# Side-chain swaps in a minibinder against a bacterial cupin protein

A tryptophan on one of the target's strands marks the binding site, amid other hydrophobic residues. The target is a bacterial cupin domain-containing protein, or possibly one domain of it, and the binder is a 67-residue miniprotein. All structures and outcomes here come from computation, not measurement.

Target sequence: MISGPDGQAVFFRAAERFEVPPHAHGAQWGIVVTGMLHLTIDGEPATYEPGETYDIPGGAEHTAILEAGTCVIDVFEDPDRYSAK

Starting binder: SPGLEIVLLINFNGVSKKEVAKAIQAAAKEVRKRGSDEKEIEEEARKVLEEILKKLSEVKIITSSDI

This is the structural model for those sequences.
């Protein structure tokens, strides 16, 4: 579960179906804005539709599949998870 | 450009991530109620996210312990 005062918010868009390979990092919260997200956390699959939220515990291995046209907003515990360059 | 695109990236500080998430969830719900086209919903959500983080960050900066 995300906590604390510093973090990073990222708006992602998948124009085409995109598969995120298995990985782990600090805690992440997210919400599906459009489309559909298939998220597997520690081997447990779930599908998220627009308006639904998800929590990925820090250190939990997860994979994701974003259907074409999917947009999500993720909030990461790590403020340096992504960089503009 | 195929794959996963970052439309907007905002580093924030001095603001609870739970408060940010709560604000984003509420805004996303409102944007989806008004939009009927995925492109419209995407564009409005991006604008709202930017506004939310600006406002929350500005409020925290004004009330920081440095004042």
């Amino acid at each position: 579960m995300i906590s604390g005062p510093d973090g990073q918010a990222v708006f992602f868009r998948a124009a085409e179906r995109f598969e995120v390979p298995p990985h782990a990092h600090g805690a992440q919260w997210g919400i599906v804005v459009t489309g559909m997200l298939h998220l597997t956390i520690d081997g447990e699959p779930a599908t998220y539709e627009p308006g639904e939220t998800y929590d990925i515990p820090g250190g939990a291995e997860h994979t994701a599949i974003l259907e074409a046209g999917t947009c999500v907003i993720d909030v990461f515990e790590d403020p340096d998870r992504y960089s503009a360059k | 450009s195929p794959g996963l695109e970052i439309v907007l990236l905002i580093n924030f500080n001095g603001v609870s991530k739970k408060e940010v998430a709560k604000a984003i969830q509420a805004a996303a719900k409102e944007v989806r109620k008004r939009g009927s086209d995925e492109k419209e919903i995407e564009e409005e959500a991006r604008k709202v996210l930017e506004e939310i983080l600006k406002k929350l960050s500005e409020v925290k900066i004004i009330t920081s312990s440095d004042i």

The binder's first strand (residues 5–13) pairs with a target strand through backbone hydrogen bonds. Its first helix lies against target W29, and its second against target F11 and T34. Each step applies two binder swaps to the running best, initially the starting design.

## Step 1: F12Q+K17R

Binder F12, on the pairing strand, contacts target D6, G7, Q8 and V75. Binder K17, in the first helix, hydrogen-bonds to the backbone of target S3, G4 and D6. The variant underperforms badly in silico, with no reliable pose. Losing the ring may matter, as may fitting arginine's broader tip.

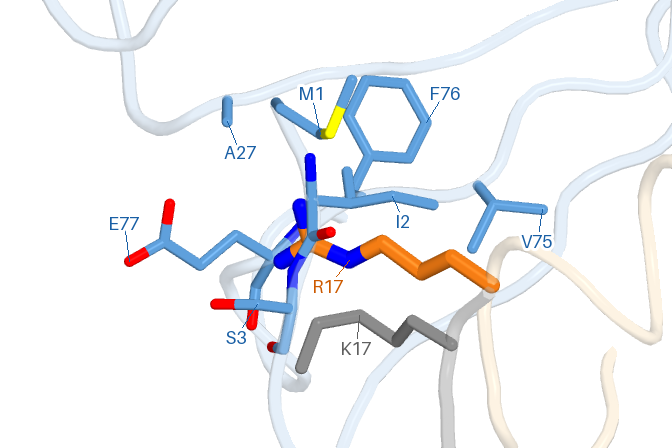
K17R, laid onto the earlier design's pose near target I2, S3, V75 and E77, with the old side chain gray, the new one orange and target residues blue. In every panel, a dashed line is a polar contact in that particular model; the discussion ignores those that don't recur across predictions.

## Step 2: V7W+F12N

Binder V7, also on the strand, touches target F11 and R13, while binder F12 lies along target D6–Q8. Predicted binding weakens sharply, and again no trustworthy pose emerges. Both polar replacements of binder F12 fare alike, suggesting a need for its hydrophobic ring, though neither is tested alone.

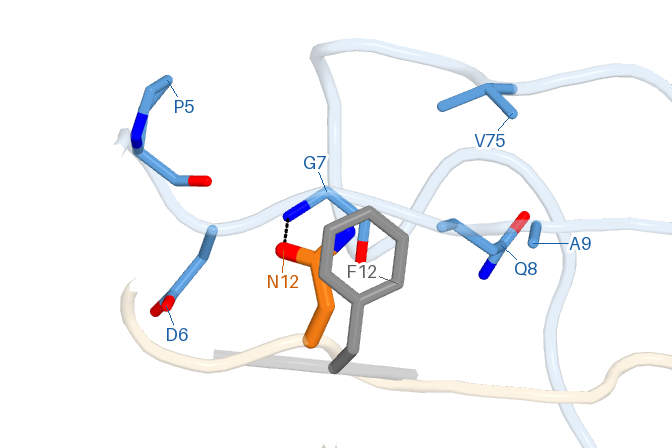
F12N beside target D6, G7, Q8 and V75.

## Step 3: L8K+G14E

Binder L8 makes a backbone bond with target F11, and G14, just past the strand, bonds to target P5 and D6. This pair underperforms heavily in silico and cannot be placed with confidence. Glutamate may restrict the loop or repel target D6, and lysine may disturb the binder's own packing.

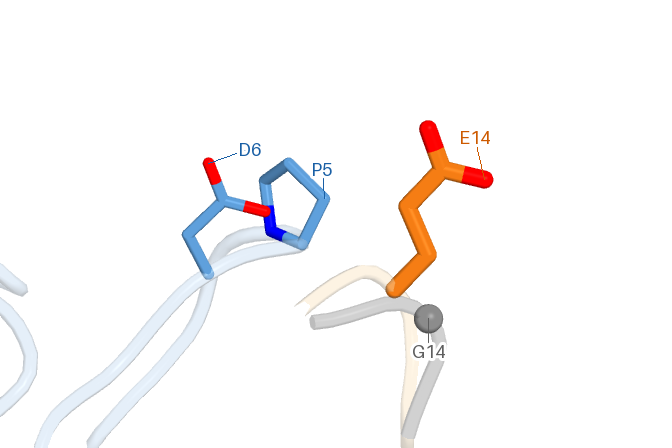
G14E next to target P5 and D6.

## Step 4: I41L+R46A

In the second helix, binder I41 touches target T34 and R46 touches target F11. The swaps are predicted to weaken binding. Both replacements keep those partners, but binder N11 trades its bond to target Q8 for one to P79, and binder K17 loses some contacts. No clear cause emerges.

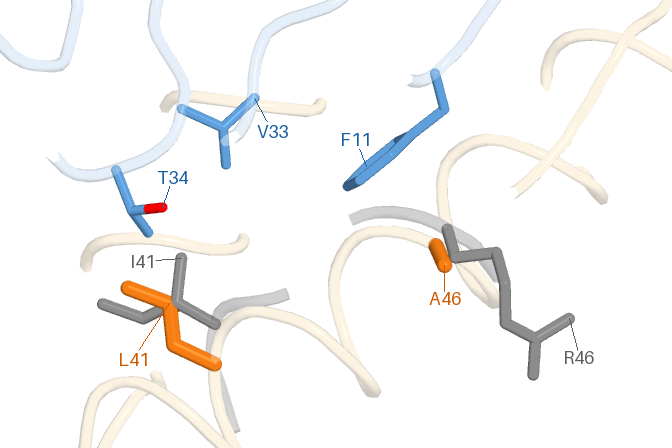
I41L+R46A with target F11, V33 and T34.

## Step 5: N11T+R46W

Binder N11 hydrogen-bonds from the strand to target Q8, and R46 rests against target F11. The variant underperforms in silico. Tryptophan still meets F11, but threonine only grazes its target neighbors and may be too short to keep the hydrogen bond.

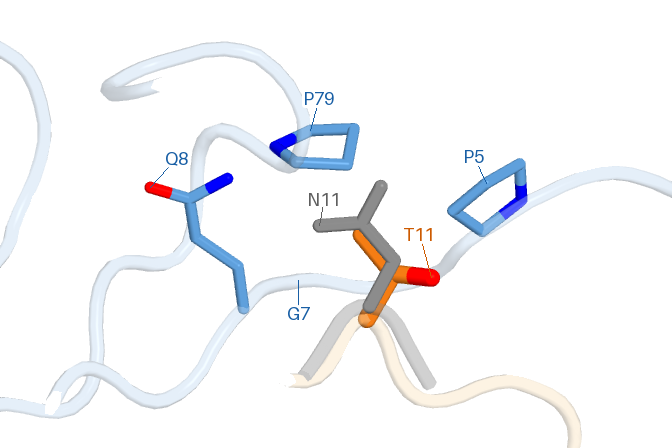
N11T near target P5, G7, Q8 and P79.

## Step 6: E5M+E42L

Binder E5 on the strand and E42 in the second helix each form a salt bridge with target R13. A large loss of binding is predicted. M5 keeps only its backbone bond to R13, and L42 touches only target F11. Binder E38 takes up a bridge, but two nonpolar replacements may leave the arginine poorly accommodated.

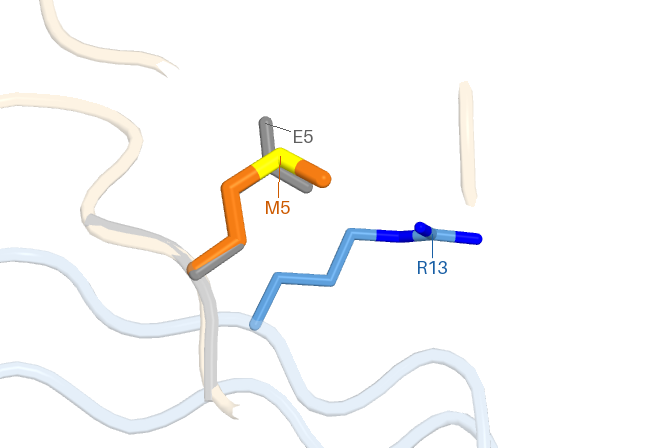
E5M beside target R13.

## Step 7: L4A+I24V

Binder L4, ahead of the strand, nestles among target F12, A14, F18 and L66. Binder I24, in the first helix, meets target W29 and I73. Modelled binding weakens. A4 reaches only F18, while V24 retains both partners, so the likely cost is reduced hydrophobic burial at either site.

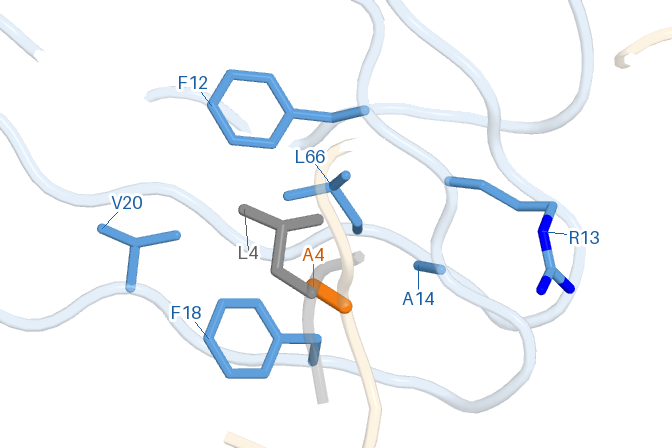
L4A among target F12, A14, F18 and L66.

## Step 8: L9W+A45L

Binder L9 extends from the strand to target Q8, Y82 and S83, and A45 in the second helix faces target F11. The variant performs about level in silico and is not kept. W9 gains target V10 and A84 but loses Y82, while L45 shifts to target V33 and I73. Either both sites tolerate bulk or the effects cancel.

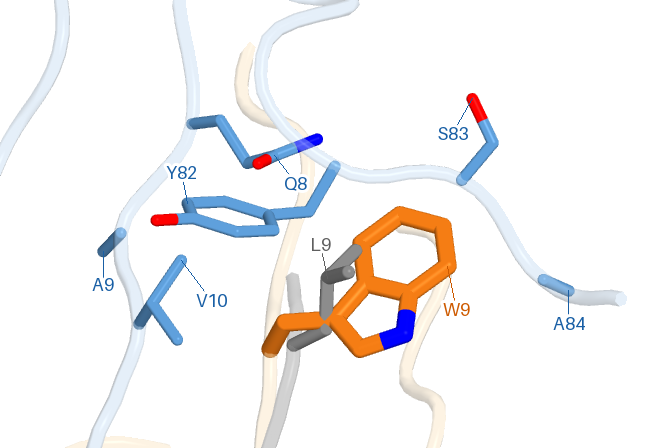
L9W with target Q8, V10, Y82, S83 and A84.

## Step 9: L9K+V20L

Binder L9 touches target Q8, Y82 and S83, while V20 in the first helix only brushes target V75. The pair is predicted to weaken binding greatly. K9 loses S83, and L20 engages V75 as binder K17 loses it. Charge may suit position 9 poorly, or leucine may displace K17.

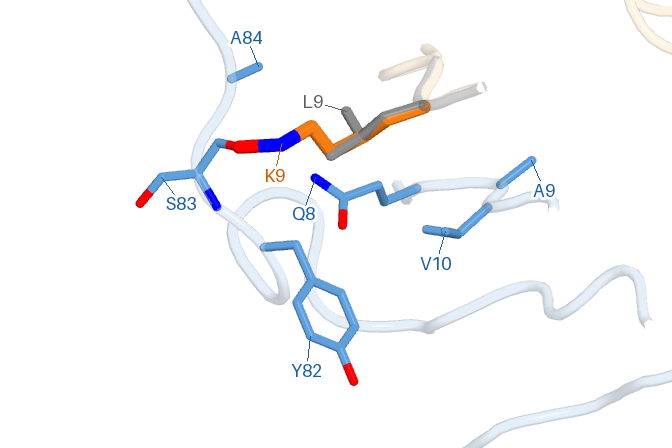
L9K with target Q8, Y82 and S83.

## Step 10: L4F+V7E

Binder L4 occupies the patch around target F12 and F18, and V7 lies against target F11 and R13. The design underperforms in silico. Both replacements keep their partners, so contacts explain little. Glutamate gains no salt bridge with R13 and generally favors strands less than valine does.

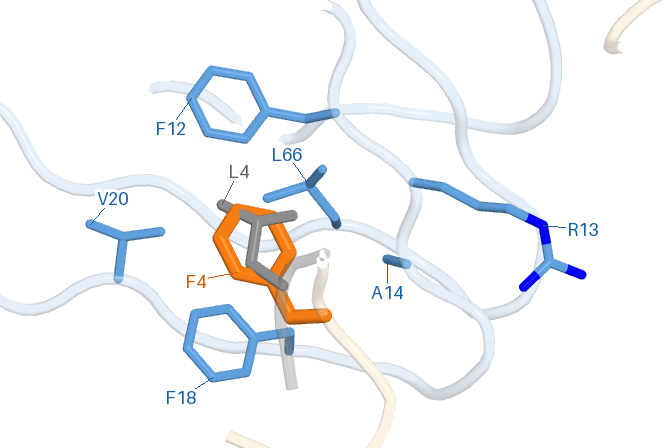
L4F among target F12, A14, F18 and L66.

## Step 11: S16V+I24Y

Binder S16, just before the first helix, skims target G4 and P5, while I24 sits against target W29 and I73. Predicted binding falls steeply, leaving no dependable pose. Tyrosine may be too large for its site, although valine could also disrupt the start of the helix.

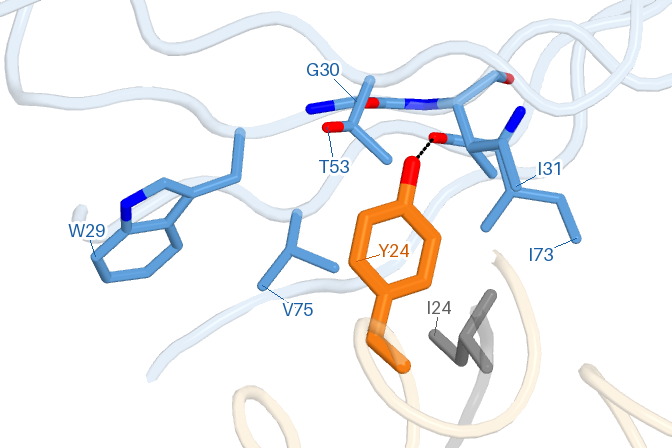
I24Y near target W29, I31, I73 and V75.

## Step 12: K39Q+I41Q

In the second helix, binder K39 has no consistent target partner and I41 touches target T34. These swaps are predicted to weaken binding. Neither glutamine holds a target contact, so losing the T34 packing is a plausible cost.

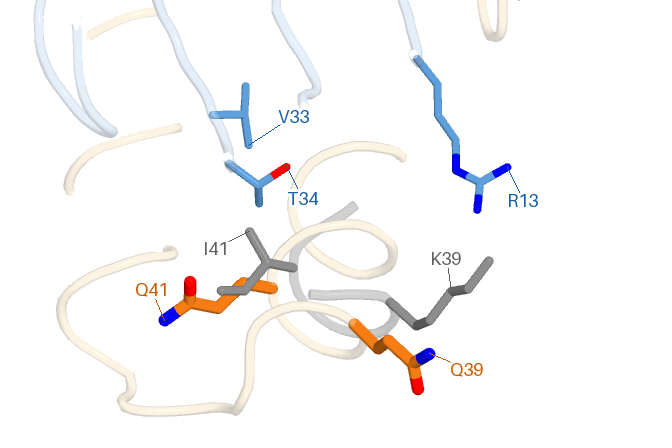
K39Q+I41Q near target R13, V33 and T34.

## Step 13: E5Q+A28L

Binder E5 forms a salt bridge with target R13, and A28 in the first helix scarcely reaches target I31. The variant outperforms by a wide margin in silico and becomes the running best. Q5 keeps the backbone bond without the bridge. L28 now packs against I31, and binder V20 and A45 engage target V75 and V33. Better hydrophobic filling is a likely reason, though neither swap is isolated.

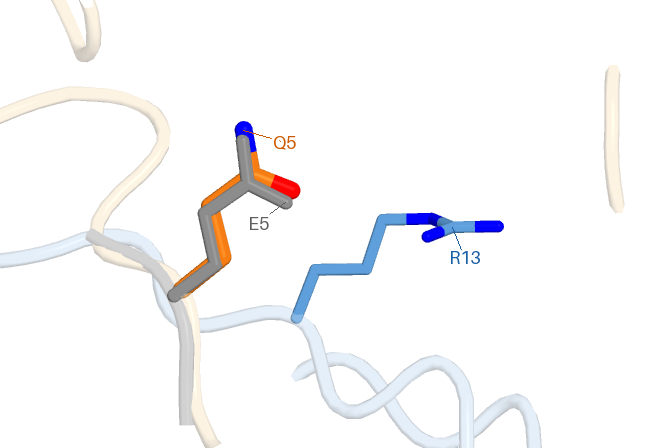
E5Q beside target R13.

## Step 14: E38H+A45I

In the second helix, binder E38 touches target T34 and A45 now touches target V33. The pair underperforms severely in silico. H38 has no lasting contact, and I45 meets target F11 while binder R46 and L49 lose it. Isoleucine's branch near the backbone may shift the helix, since leucine appeared tolerable in step 8.

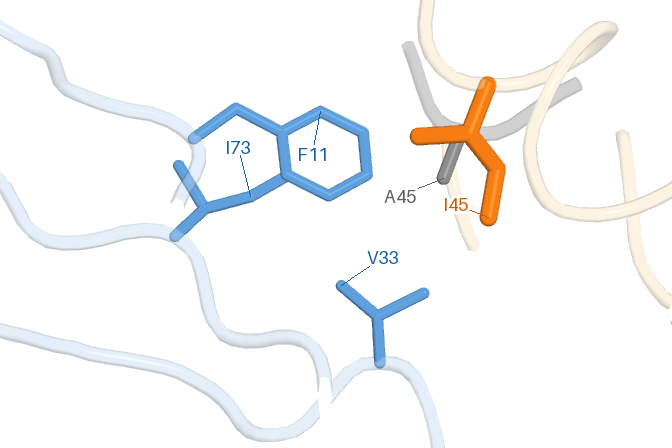
A45I with target F11, V33 and I73.

## Step 15: V15A+Q25K

Binder V15, in the loop after the strand, lies at the edge of target P5, and Q25 in the first helix contacts target W29 and T53. The swaps are predicted to strengthen binding, and both join E5Q+A28L in the running best. A15 makes a backbone hydrogen bond to target D6, K25 spans target I31 and T53, and binder E42 gains a hydrogen bond to target T34. A better-seated loop and packing by lysine's long chain could each contribute.

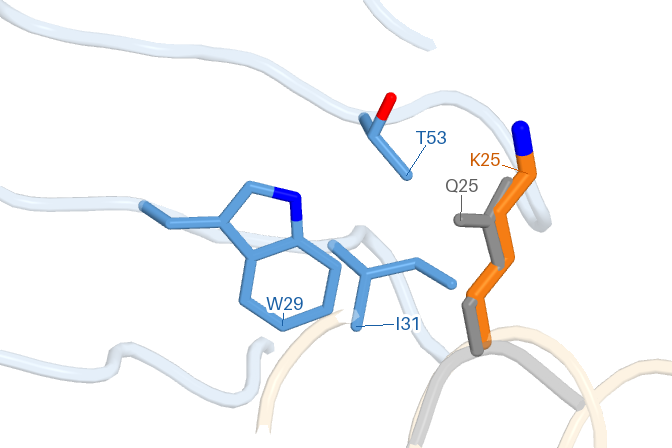
Q25K with target W29, I31 and T53.

## Step 16: Q5E+E38V

Binder Q5 now both touches target R13 and bonds to its backbone, while E38 contacts target T34. The variant underperforms in silico. E5 restores the salt bridge and V38 keeps T34, but binder N11 loses its bond to target Q8 and binder K25 leaves target I31. The bridge apparently does not offset the other changes.

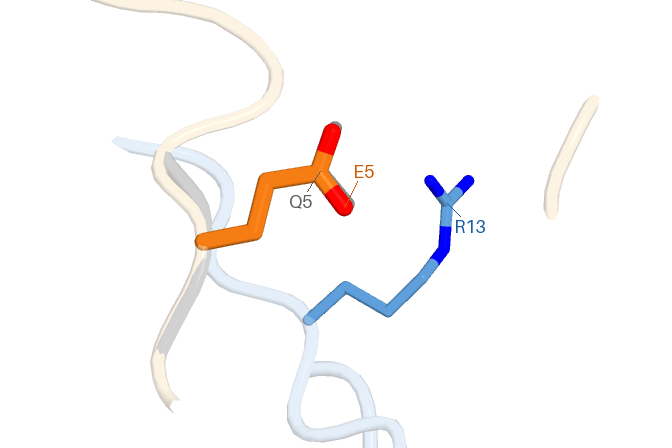
Q5E beside target R13.

## Step 17: I24V+E42D

Binder I24 contacts target W29 and I73, while E42 hydrogen-bonds to target T34 and touches target C71. Weaker binding is predicted. Both shorter residues keep these interactions, so the contacts give no direct explanation. I24V also accompanies the decline in step 7, hinting that isoleucine fills the site better.

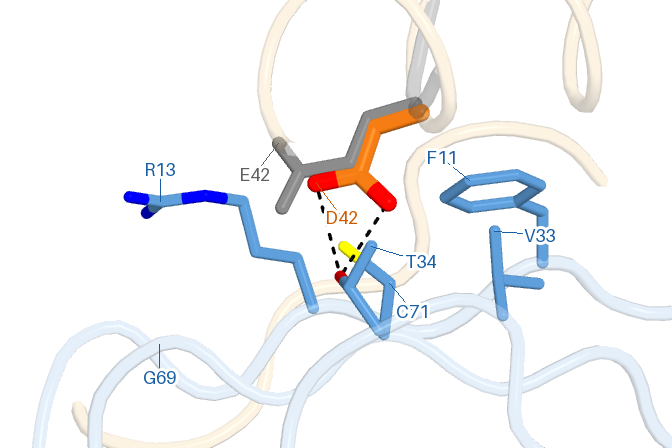
E42D near target R13, T34 and C71.

## Step 18: L9A+A45V

Binder L9 reaches target Q8, V10, Y82 and S83, and A45 touches target V33. Modelled binding weakens markedly. A9 retains only V10. V45 adds target F11 and I73, but binder E42 loses target T34. Lost packing at position 9 and another β-branched residue at 45 are both plausible causes.

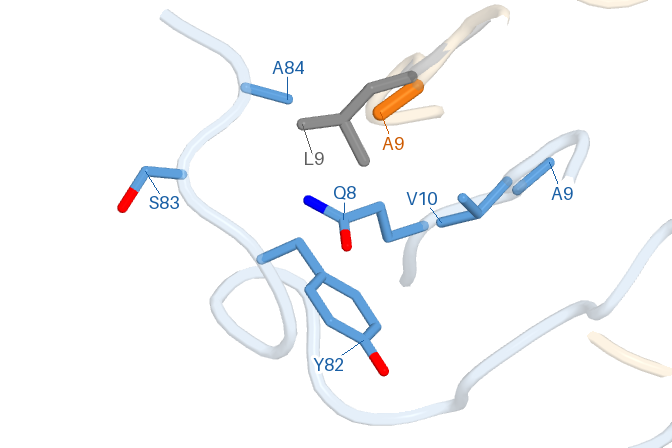
L9A with target Q8, V10, Y82 and S83.

## The final design

The best design overall comes from step 15 and carries E5Q+V15A+Q25K+A28L. It far outperforms the starting binder in silico, and its interface is predicted with confidence.

Final binder: SPGLQIVLLINFNGASKKEVAKAIKAALKEVRKRGSDEKEIEEEARKVLEEILKKLSEVKIITSSDI

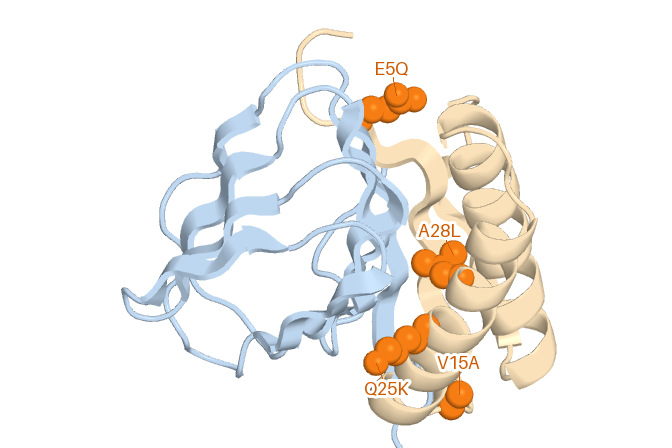
The final complex, with the target pale blue, the binder pale orange and side chains that differ from the start as orange spheres.

## What this target wants from a binder

Because every swap has a partner, preferences at single positions remain inferences. The predictions favor a binder strand paired along target G7–R13, with leucine at binder position 4 against target F12 and F18, valine at 7, a large hydrophobic residue at 9 and phenylalanine at 12. Asparagine at 11 supplies hydrogen bonds, and glycine and alanine at 14 and 15 bond through their backbones to target D6. Glutamine at 5 serves without a salt bridge to target R13.

In the first helix, the predictions favor isoleucine at 24 against target W29 and I73, and lysine at 25 and leucine at 28 against target I31. Binder K17 ends up in a salt bridge with target D55. In the second helix, they favor glutamates at 38 and 42 near target T34, and alanine at 45 against target V33.

The choices to avoid, on these predictions, are polar residues at 12, lysine or alanine at 9, glutamate at 14, valine or tyrosine at 24, β-branched residues at 45, and nonpolar residues at both 5 and 42.